User: The target is a putative pterin-4-alpha-carbinolamine dehydratase from Mycobacterium sp.

Target sequence: MAVLTDDQVDAALPELGGWERADGALRRSVKFPAFLDGIEAVRRVAERAEAKDHHPDIDIRWRTVTFVLVTHSEGGITEKDLQMAREIDEILDR

Starting antibody Fv, numbered sequentially along each chain: VH: QVQLVQSGAEVKKPGASVKVSCKASGYTFTDYAIHWVRQAPGQGLEWMGYIFAGFGRTKYNEKFRGKATMTSDTSASTAYMELSSLRSDDTAVYYCARDTQTDAALVYWGQGTTVTVSS VL: DIVMTQSPSTLSASVGDRVTITCKASQDEDIFLAWYQQKPGKAPKLLISDDDKLASGVPSRFSGSGSGTEFTLTISSLQPDDFATYFCQQTEYQPLTFGQGTKLEIK

A model of the two together, with the target as the first chain:
């Protein structure tokens, strides 16, 4: 899978829910109204990531959960990252 | 910049209902809850609850359960609060508000929607 | 529910005075406190969050202090723009609750 250029990633961002390009990766942070809502979101994302064999980095700080997507084996953002971002959006927007 | 813009003032008769809107811009709507706060004339502030569109979560202050219904339209980045079976003591200014990533304080406020219930 | 009780309910003061408004929580919980200023016809404006953190753009004459069940907002040298109503809020436990307000009036 080919690494996407910055222009290709930036063209895709409007189609995503709150993802930004940061430090060579896709990043989205959500502040949940309760800590356990964030944990449930992580649980659902983990199930999807396992099914697709593509995993975000996940940072949990109190009620804020940050998801980071990059394809480490390719050294950049690929279509796998965009696809997983869409999967995470479906989970978060329900 | 984060902005919350509310619908205009409403005058209603007792027994009617009203739906107040709060359109959000400058951030991703599903990343934060929208809180609703009521202020009756000459009175203090009362937290009514919140809606978090991301998981379809709502939380009501029990005082307002059955009176208020909070909904949202994610495609329009808009939160709604409907008040049913209006009474004169529902006359108030209703605010929507949002916190920030680093604390729970309500930093961003809508301009307020005055709802007047008169016989 | 955690009841927040402000004192005094009304405070008369002159420009240049130091004023203090107190907010007391009904329960000894680990709460975080916010302070808001509200002028007639306007939405509340955040002054202080997390007990003592000054919000962006708020003058340094405003300060917050306190812990446990008692919290204080201090205005070190009152200015004409500071005549308003002030509310405290606990932000940790639902339902979120506000103090009843303190009206600061020109003497």
């Amino acid at each position: 899978m080919a690494v996407l250029t910055d222009d290709q990633v930036d063209a895709a961002l409007p189609e995503l829910g709150g993802w930004e390009r940061a430090d060579g990766a896709l990043r989205r942070s959500v502040k949940f109204p309760a800590f356990l809502d964030g944990i449930e979101a992580v649980r659902r994302v983990a199930e999807r990531a396992e099914a697709k064999d593509h995993h975000p980095d996940i940072d949990i700080r109190w009620r804020t959960v940050t998801f980071v997507l990059v394809t480490h084996s390719e050294g950049g953002i690929t279509e796998k990252d965009l696809q997983m971002a869409r999967e995470i959006d479906e989970i978060l927007d329900r | 910049q984060v902005q919350l813009v509310q619908s205009g003032a409403e005058v209603k008769k007792p027994g009617a209902s009203v739906k107040v809107s709060c359109k959000a811009s400058g951030y991703t709507f599903t990343d934060y809850a929208i809180h609703w706060v009521r202020q009756a004339p000459g009175q203090g502030l009362e937290w009514m609850g919140y809606i978090f569109a991301g998981f379809g979560r709502t939380k009501y202050n029990e005082k307002f359960r059955g009176k208020a219904t909070m909904t949202s339209d994610t495609s329009a980045s808009t939160a709604y609060m409907e008040l049913s079976s209006l009474r004169s003591d529902d006359t108030a200014v209703y605010y929507c508000a949002r916190d920030t990533q680093t604390d729970a304080a309500l930093v961003y406020w809508g301009q307020g929607t005055t709802v007047t219930v008169s016989s | 529910d955690i009841v927040m009780t402000q004192s005094p309910s009304t405070l008369s003061a002159s420009v240049g005075d130091r004023v203090t408004i107190t907010c007391k929580a009904s329960q000894d919980e680990d709460i975080f406190l916010a302070w808001y200023q509200q002028k007639p016809g306007k939405a509340p404006k955040l002054l202080i969050s997390d007990d003592d953190k000054l919000a962006s753009g708020v003058p340094s004459r405003f300060s917050g202090s306190g812990s446990g069940t008692e919290f204080t907002l201090t205005i070190s040298s009152l200015q004409p723009d500071d005549f308003a109503t002030y509310f405290c809020q606990q932000t940790e436990y639902q339902p979120l609750t506000f103090g009843q307000g303190t009206k600061l009036e020109i003497k």

Model: Every structure and change in binding discussed here is computed by a model, not measured.

User: What does VH F55H/T102Y do?

Model: Predicted binding is unchanged and remains poor. Neither the starting design nor this variant, altered in CDR-H2 and CDR-H3, can be placed reliably on the target, so there are no contacts to compare. The starting design remains the running best.

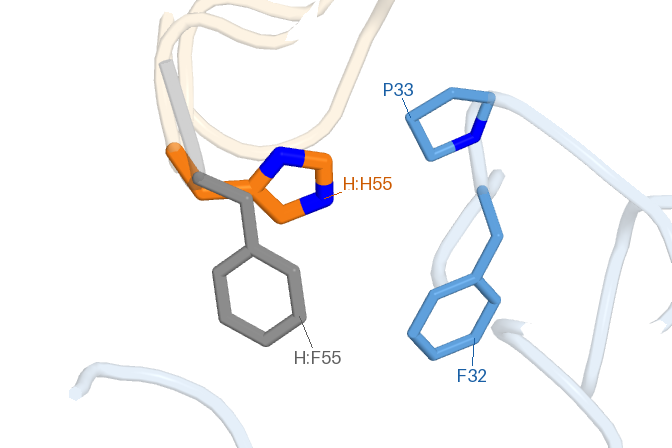
VH F55H with target Phe32 and Pro33, showing the old side chain in gray, the new one in orange and target residues in blue. These views use one predicted model apiece and draw its polar contacts as dashes; the text goes by what most predictions agree on, which may be fewer bonds.

User: What about VH F52Q/F55N/G56E/Q101I?

Model: Again, predicted binding is no different. Making CDR-H2 more polar and CDR-H3 more hydrophobic still yields no trustworthy pose, and the mutations are dropped.

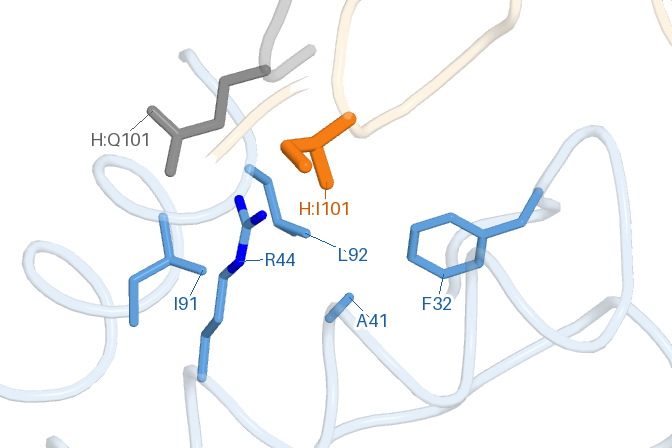
VH Q101I with target Phe32, Ala41, Arg44, Ile91 and Leu92.

User: And VH D31S, in CDR-H1?

Model: Predicted binding is greatly improved, and this variant becomes the running best. The antibody now has a credible pose, in which VH Ser31 hydrogen-bonds to the backbone of target Leu92 and to target Asp93, against which it also packs. An aspartate there would put negative charge beside Asp93, so the small, neutral serine probably relieves repulsion while supplying a hydrogen-bond donor.

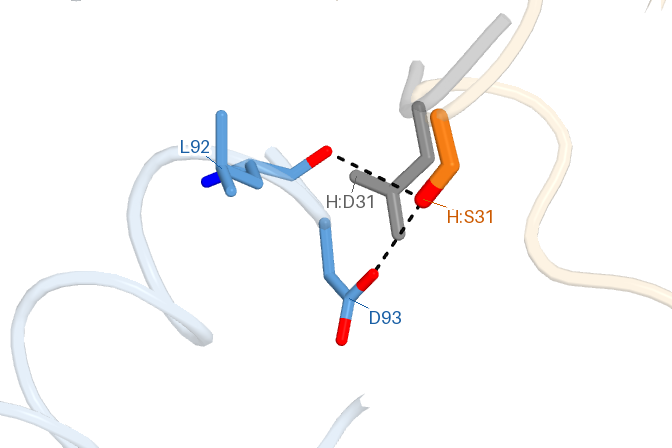
VH D31S with target Leu92 and Asp93.

User: How does VH Q101M fare?

Model: It is expected to reduce affinity and is not kept. In CDR-H3, VH Gln101 hydrogen-bonds to target Arg28, rests against Val30 and pairs backbone to backbone with Lys31. Methionine preserves the Val30 and Lys31 contacts but lacks the polar amide, and the Arg28 bond disappears. Elsewhere, VH Thr28 and Tyr32 gain contacts with target Asp93, while VH Thr30 leaves target Arg94 and VL Glu92 leaves target Trp62 and Arg63. Together, the losses may outweigh the gains.

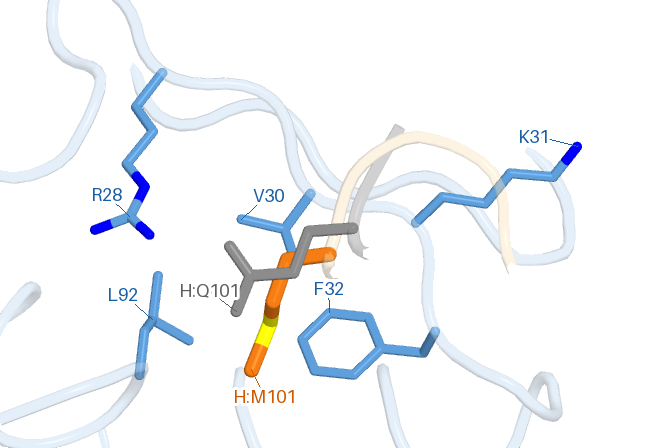
VH Q101M with target Arg28, Val30, Lys31, Phe32 and Leu92.

User: What happens with VH F55L?

Model: Predicted binding is reduced, so the running best stands. VH Phe55, in CDR-H2, lies against target Phe32 and the helix bearing Asp37, Glu40, Ala41 and Arg44. Leucine keeps most of this, trading the Arg44 packing for a hydrogen bond from its backbone. VH Arg57 gains contact with target Glu40, but VH Phe52 loses target Asp37, and VL Glu92 again loses target Trp62 and Arg63. The broad aromatic ring may support this pose better than the smaller leucine.

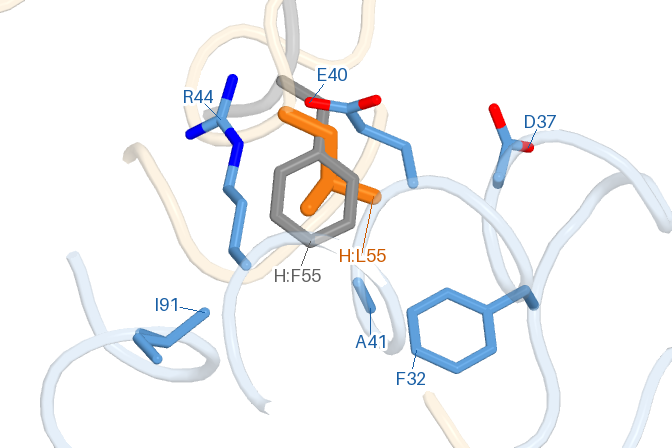
VH F55L with target Phe32, Asp37, Glu40, Ala41, Arg44 and Ile91.

User: What is the effect of VH Q101D?

Model: Predicted binding is essentially unchanged, and the running best keeps its glutamine. Aspartate gives up the Arg28 bond, Val30 packing and Lys31 backbone pairing on the target, and only grazes Lys31 and Thr64. The pose shifts: CDR-H1 loses earlier contacts along target residues 92 to 94, but VH Thr28 reaches target Gly18, and VH Thr30 hydrogen-bonds to target Arg28 and Asp93. With Arg28 finding a new partner, this rearrangement may compensate in a way the methionine variant does not.

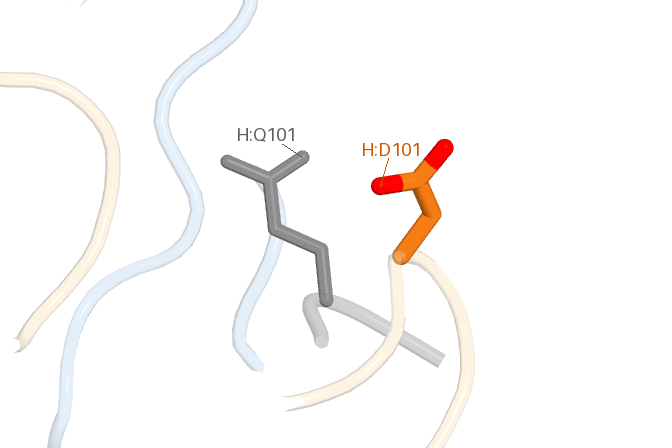
VH Q101D, with no target residue close enough to be drawn.

User: What about VH D99E together with VL D51A/E92M/P95E?

Model: This combination is expected to enhance affinity and becomes the running best, with VH D31S retained. VH Asp99 in CDR-H3 only brushes target Pro33, whereas the longer glutamate forms salt bridges with target Lys31 and Arg63. In CDR-L3, replacing VL Glu92 removes its salt bridge to target Lys31 and its contacts with Trp62 and Arg63, and methionine finds no lasting partner. VL positions 51 and 95 make no persistent contact before or after.

The pose shifts, with CDR-H1 exchanging contacts as it does for VH Q101D. Handing the target's basic residues from VL to VH plausibly helps, but no variant isolates any of these mutations.

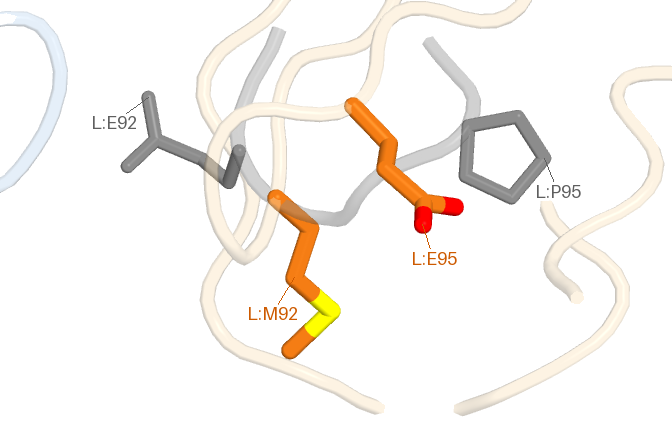
VL E92M/P95E, with no target residue near enough to be shown.

User: What does VH A104G do?

Model: Predicted binding is sharply reduced, and the mutation is discarded. VH Ala104 makes only glancing contact with target Lys31 and Trp62, yet with glycine no reliable pose remains. Such light contacts hardly explain the loss. Glycine's flexibility may unsettle CDR-H3.

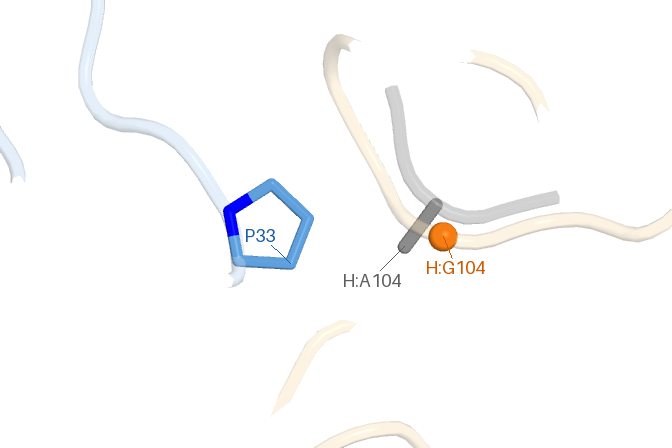
VH A104G with target Pro33.

User: And VH L106F?

Model: This is also expected to reduce affinity greatly, so leucine stays. VH Leu106 has no consistent target contact, but with phenylalanine the complex can no longer be modelled with confidence. Direct contacts offer no explanation. The bulkier ring might disturb packing at the base of CDR-H3.

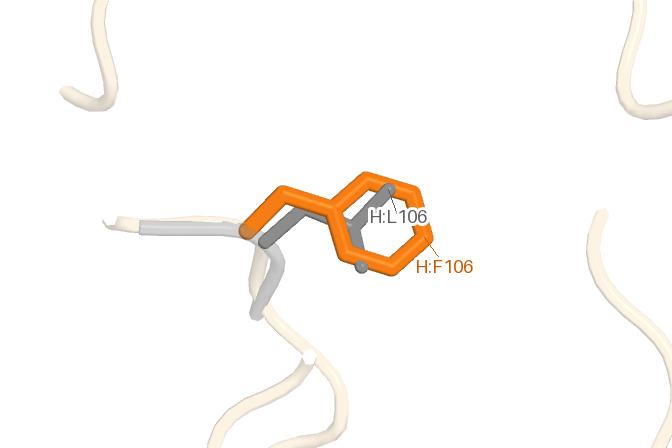
VH L106F, with no target residue within drawing distance.

User: How does VH S31E compare?

Model: Predicted binding is reduced, and serine is retained. In the running best's pose, VH Ser31 hydrogen-bonds to the backbone of target Ser29 and pairs its own backbone with that of target Lys31. Glutamate merely skims Lys31, and the antibody shifts. VH Thr28 and Thr30 lose their hold on target Gly18, Arg28 and Asp93, although VH Tyr50 gains contacts with target Pro33, Trp62 and Arg63. Since aspartate also fares poorly here, the site seems to prefer a small, uncharged side chain.

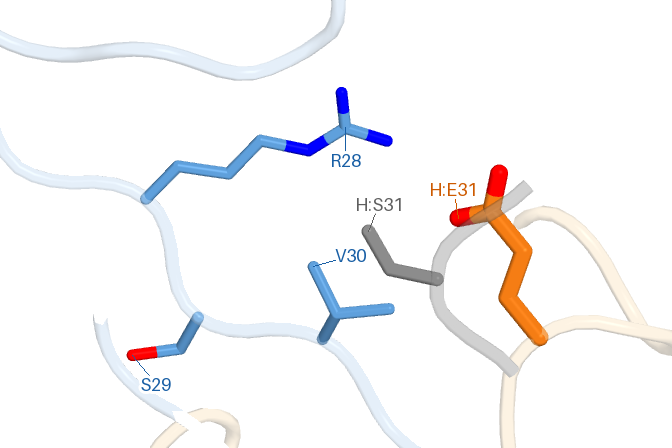
VH S31E with target Arg28, Ser29 and Val30.

User: What comes of VL Q94M, in CDR-L3?

Model: The mutation is expected to reduce affinity and is left out. VL Gln94 rests on target Ala34, and methionine extends that packing to Pro33 and Arg63. However, VH Phe55 loses contact with target Phe32, and VH Arg57 comes close to the similarly charged target Arg44. Those changes may cost more than the added packing provides.

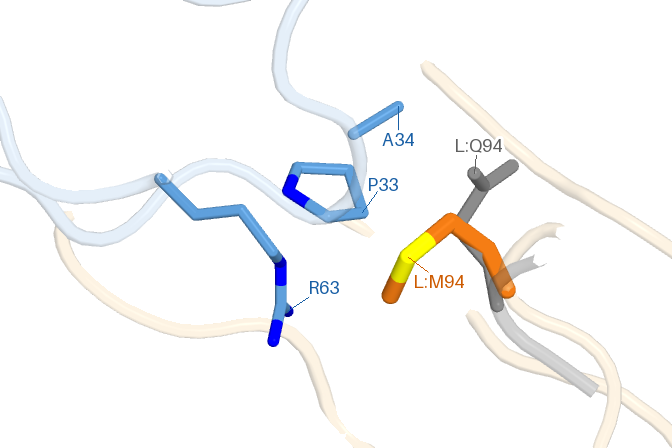
VL Q94M with target Pro33, Ala34 and Arg63.

User: What about VH A33V/R57Y/T100Q with VL Q94P?

Model: Predicted binding is reduced, and none of these is carried forward. VH Val33 packs more fully against target Pro33 than alanine does, and VH position 100 keeps its backbone hydrogen bond to target Lys31. VH Tyr57 replaces arginine's salt bridge to target Asp37 with a hydrogen bond and packing. VL Pro94 gives up target Ala34 and scarcely reaches Pro33.

Elsewhere, VH Gly54 gains a backbone bond with target Arg94 and VL Tyr93 engages target Pro33, while VH Phe55 loses its packing on target Ala41 and its backbone bond with Leu92. The missing salt bridge is a plausible cost, but the effects cannot be separated.

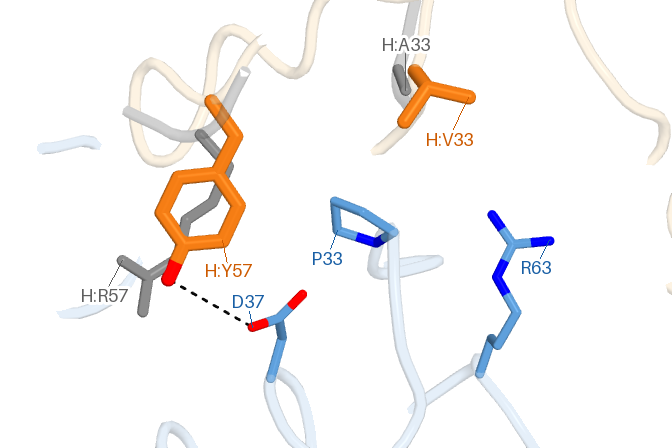
VH A33V/R57Y with target Pro33, Asp37 and Arg63.

User: What does VH F55L/Q101D give?

Model: Predicted binding is slightly improved, making this the running best. VH Phe55 contacts target Phe32, Glu40, Ala41, Ile91 and Leu92, with a backbone bond to Leu92. Leucine keeps only the Phe32 packing, and its backbone bonds to target Arg94. At VH 101, glutamine and aspartate alike sit at the fringe of target Lys31 and Thr64.

These contacts do not clearly explain the small gain. Neither mutation helps alone in the earlier background, so the difference could come from their pairing or from the changed sequence and pose around them.

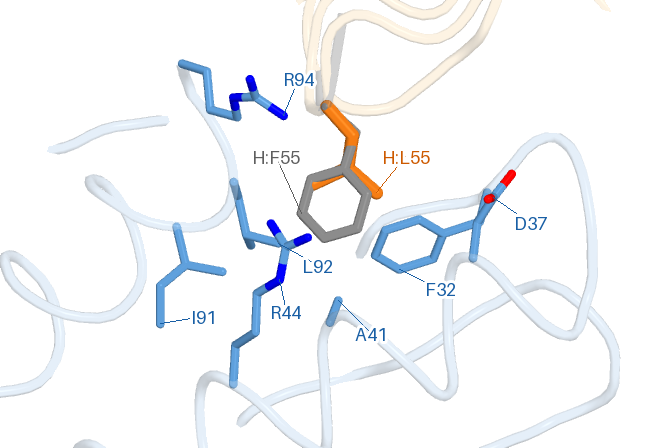
VH F55L with target Phe32, Asp37, Ala41, Arg44, Ile91, Leu92 and Arg94.

User: How does VL Q94M behave in this background?

Model: It leaves predicted binding about the same, so glutamine stays. Either side chain lies against target Ala34. With methionine, VH Thr30 loses its contacts with target Asp93 and VH Arg57 approaches the like charge of target Arg94, apparently at little net cost.

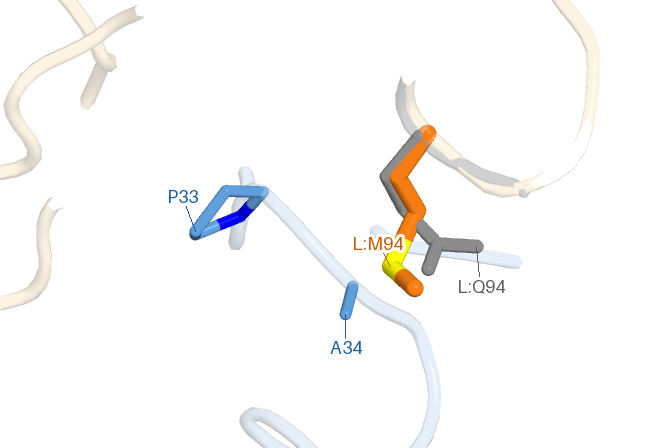
VL Q94M with target Pro33 and Ala34.

User: Which design is best overall?

Model: It is the one carrying VH D31S/F55L/D99E/Q101D and VL D51A/E92M/P95E. Its predicted binding is greatly improved over the start, with moderate confidence in the modelled interface.

Its sequence is: VH: QVQLVQSGAEVKKPGASVKVSCKASGYTFTSYAIHWVRQAPGQGLEWMGYIFAGLGRTKYNEKFRGKATMTSDTSASTAYMELSSLRSDDTAVYYCARETDTDAALVYWGQGTTVTVSS VL: DIVMTQSPSTLSASVGDRVTITCKASQDEDIFLAWYQQKPGKAPKLLISDADKLASGVPSRFSGSGSGTEFTLTISSLQPDDFATYFCQQTMYQELTFGQGTKLEIK

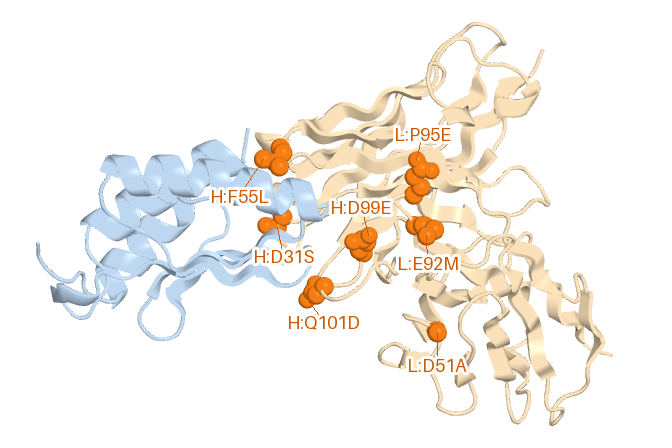
The whole final complex, with the target in pale blue, the binder in pale orange and side chains that differ from the start as orange spheres.

User: What does this target want from a binder?

Model: The predictions favor a VH-dominated interface centered on target Arg28 through Ala34. In CDR-H1 they favor small polar side chains: VH Ser31 bonds to the target's strand backbone, and VH Thr30 to target Arg28 and Asp93. Aromatic VH Tyr32, Tyr50 and Phe52 together cover target Val30 through Pro33. A hydrophobic residue at VH 55 meets target Phe32, with the choice of leucine or phenylalanine depending on context.

The favored design also matches charges, pairing VH Glu99 with target Lys31 and Arg63, and VH Arg57 with target Asp37, though neither is tested alone. The backbones of VH Thr100 and Asp103 further hold target Lys31, while VL Gln94 touches target Ala34 and gains nothing from becoming methionine.

The predictions argue against acidic residues at VH 31, methionine at VH 101, glycine at VH 104 and phenylalanine at VH 106. Those last two suggest preserving the residues that may shape CDR-H3, even where they have little or no contact with the target.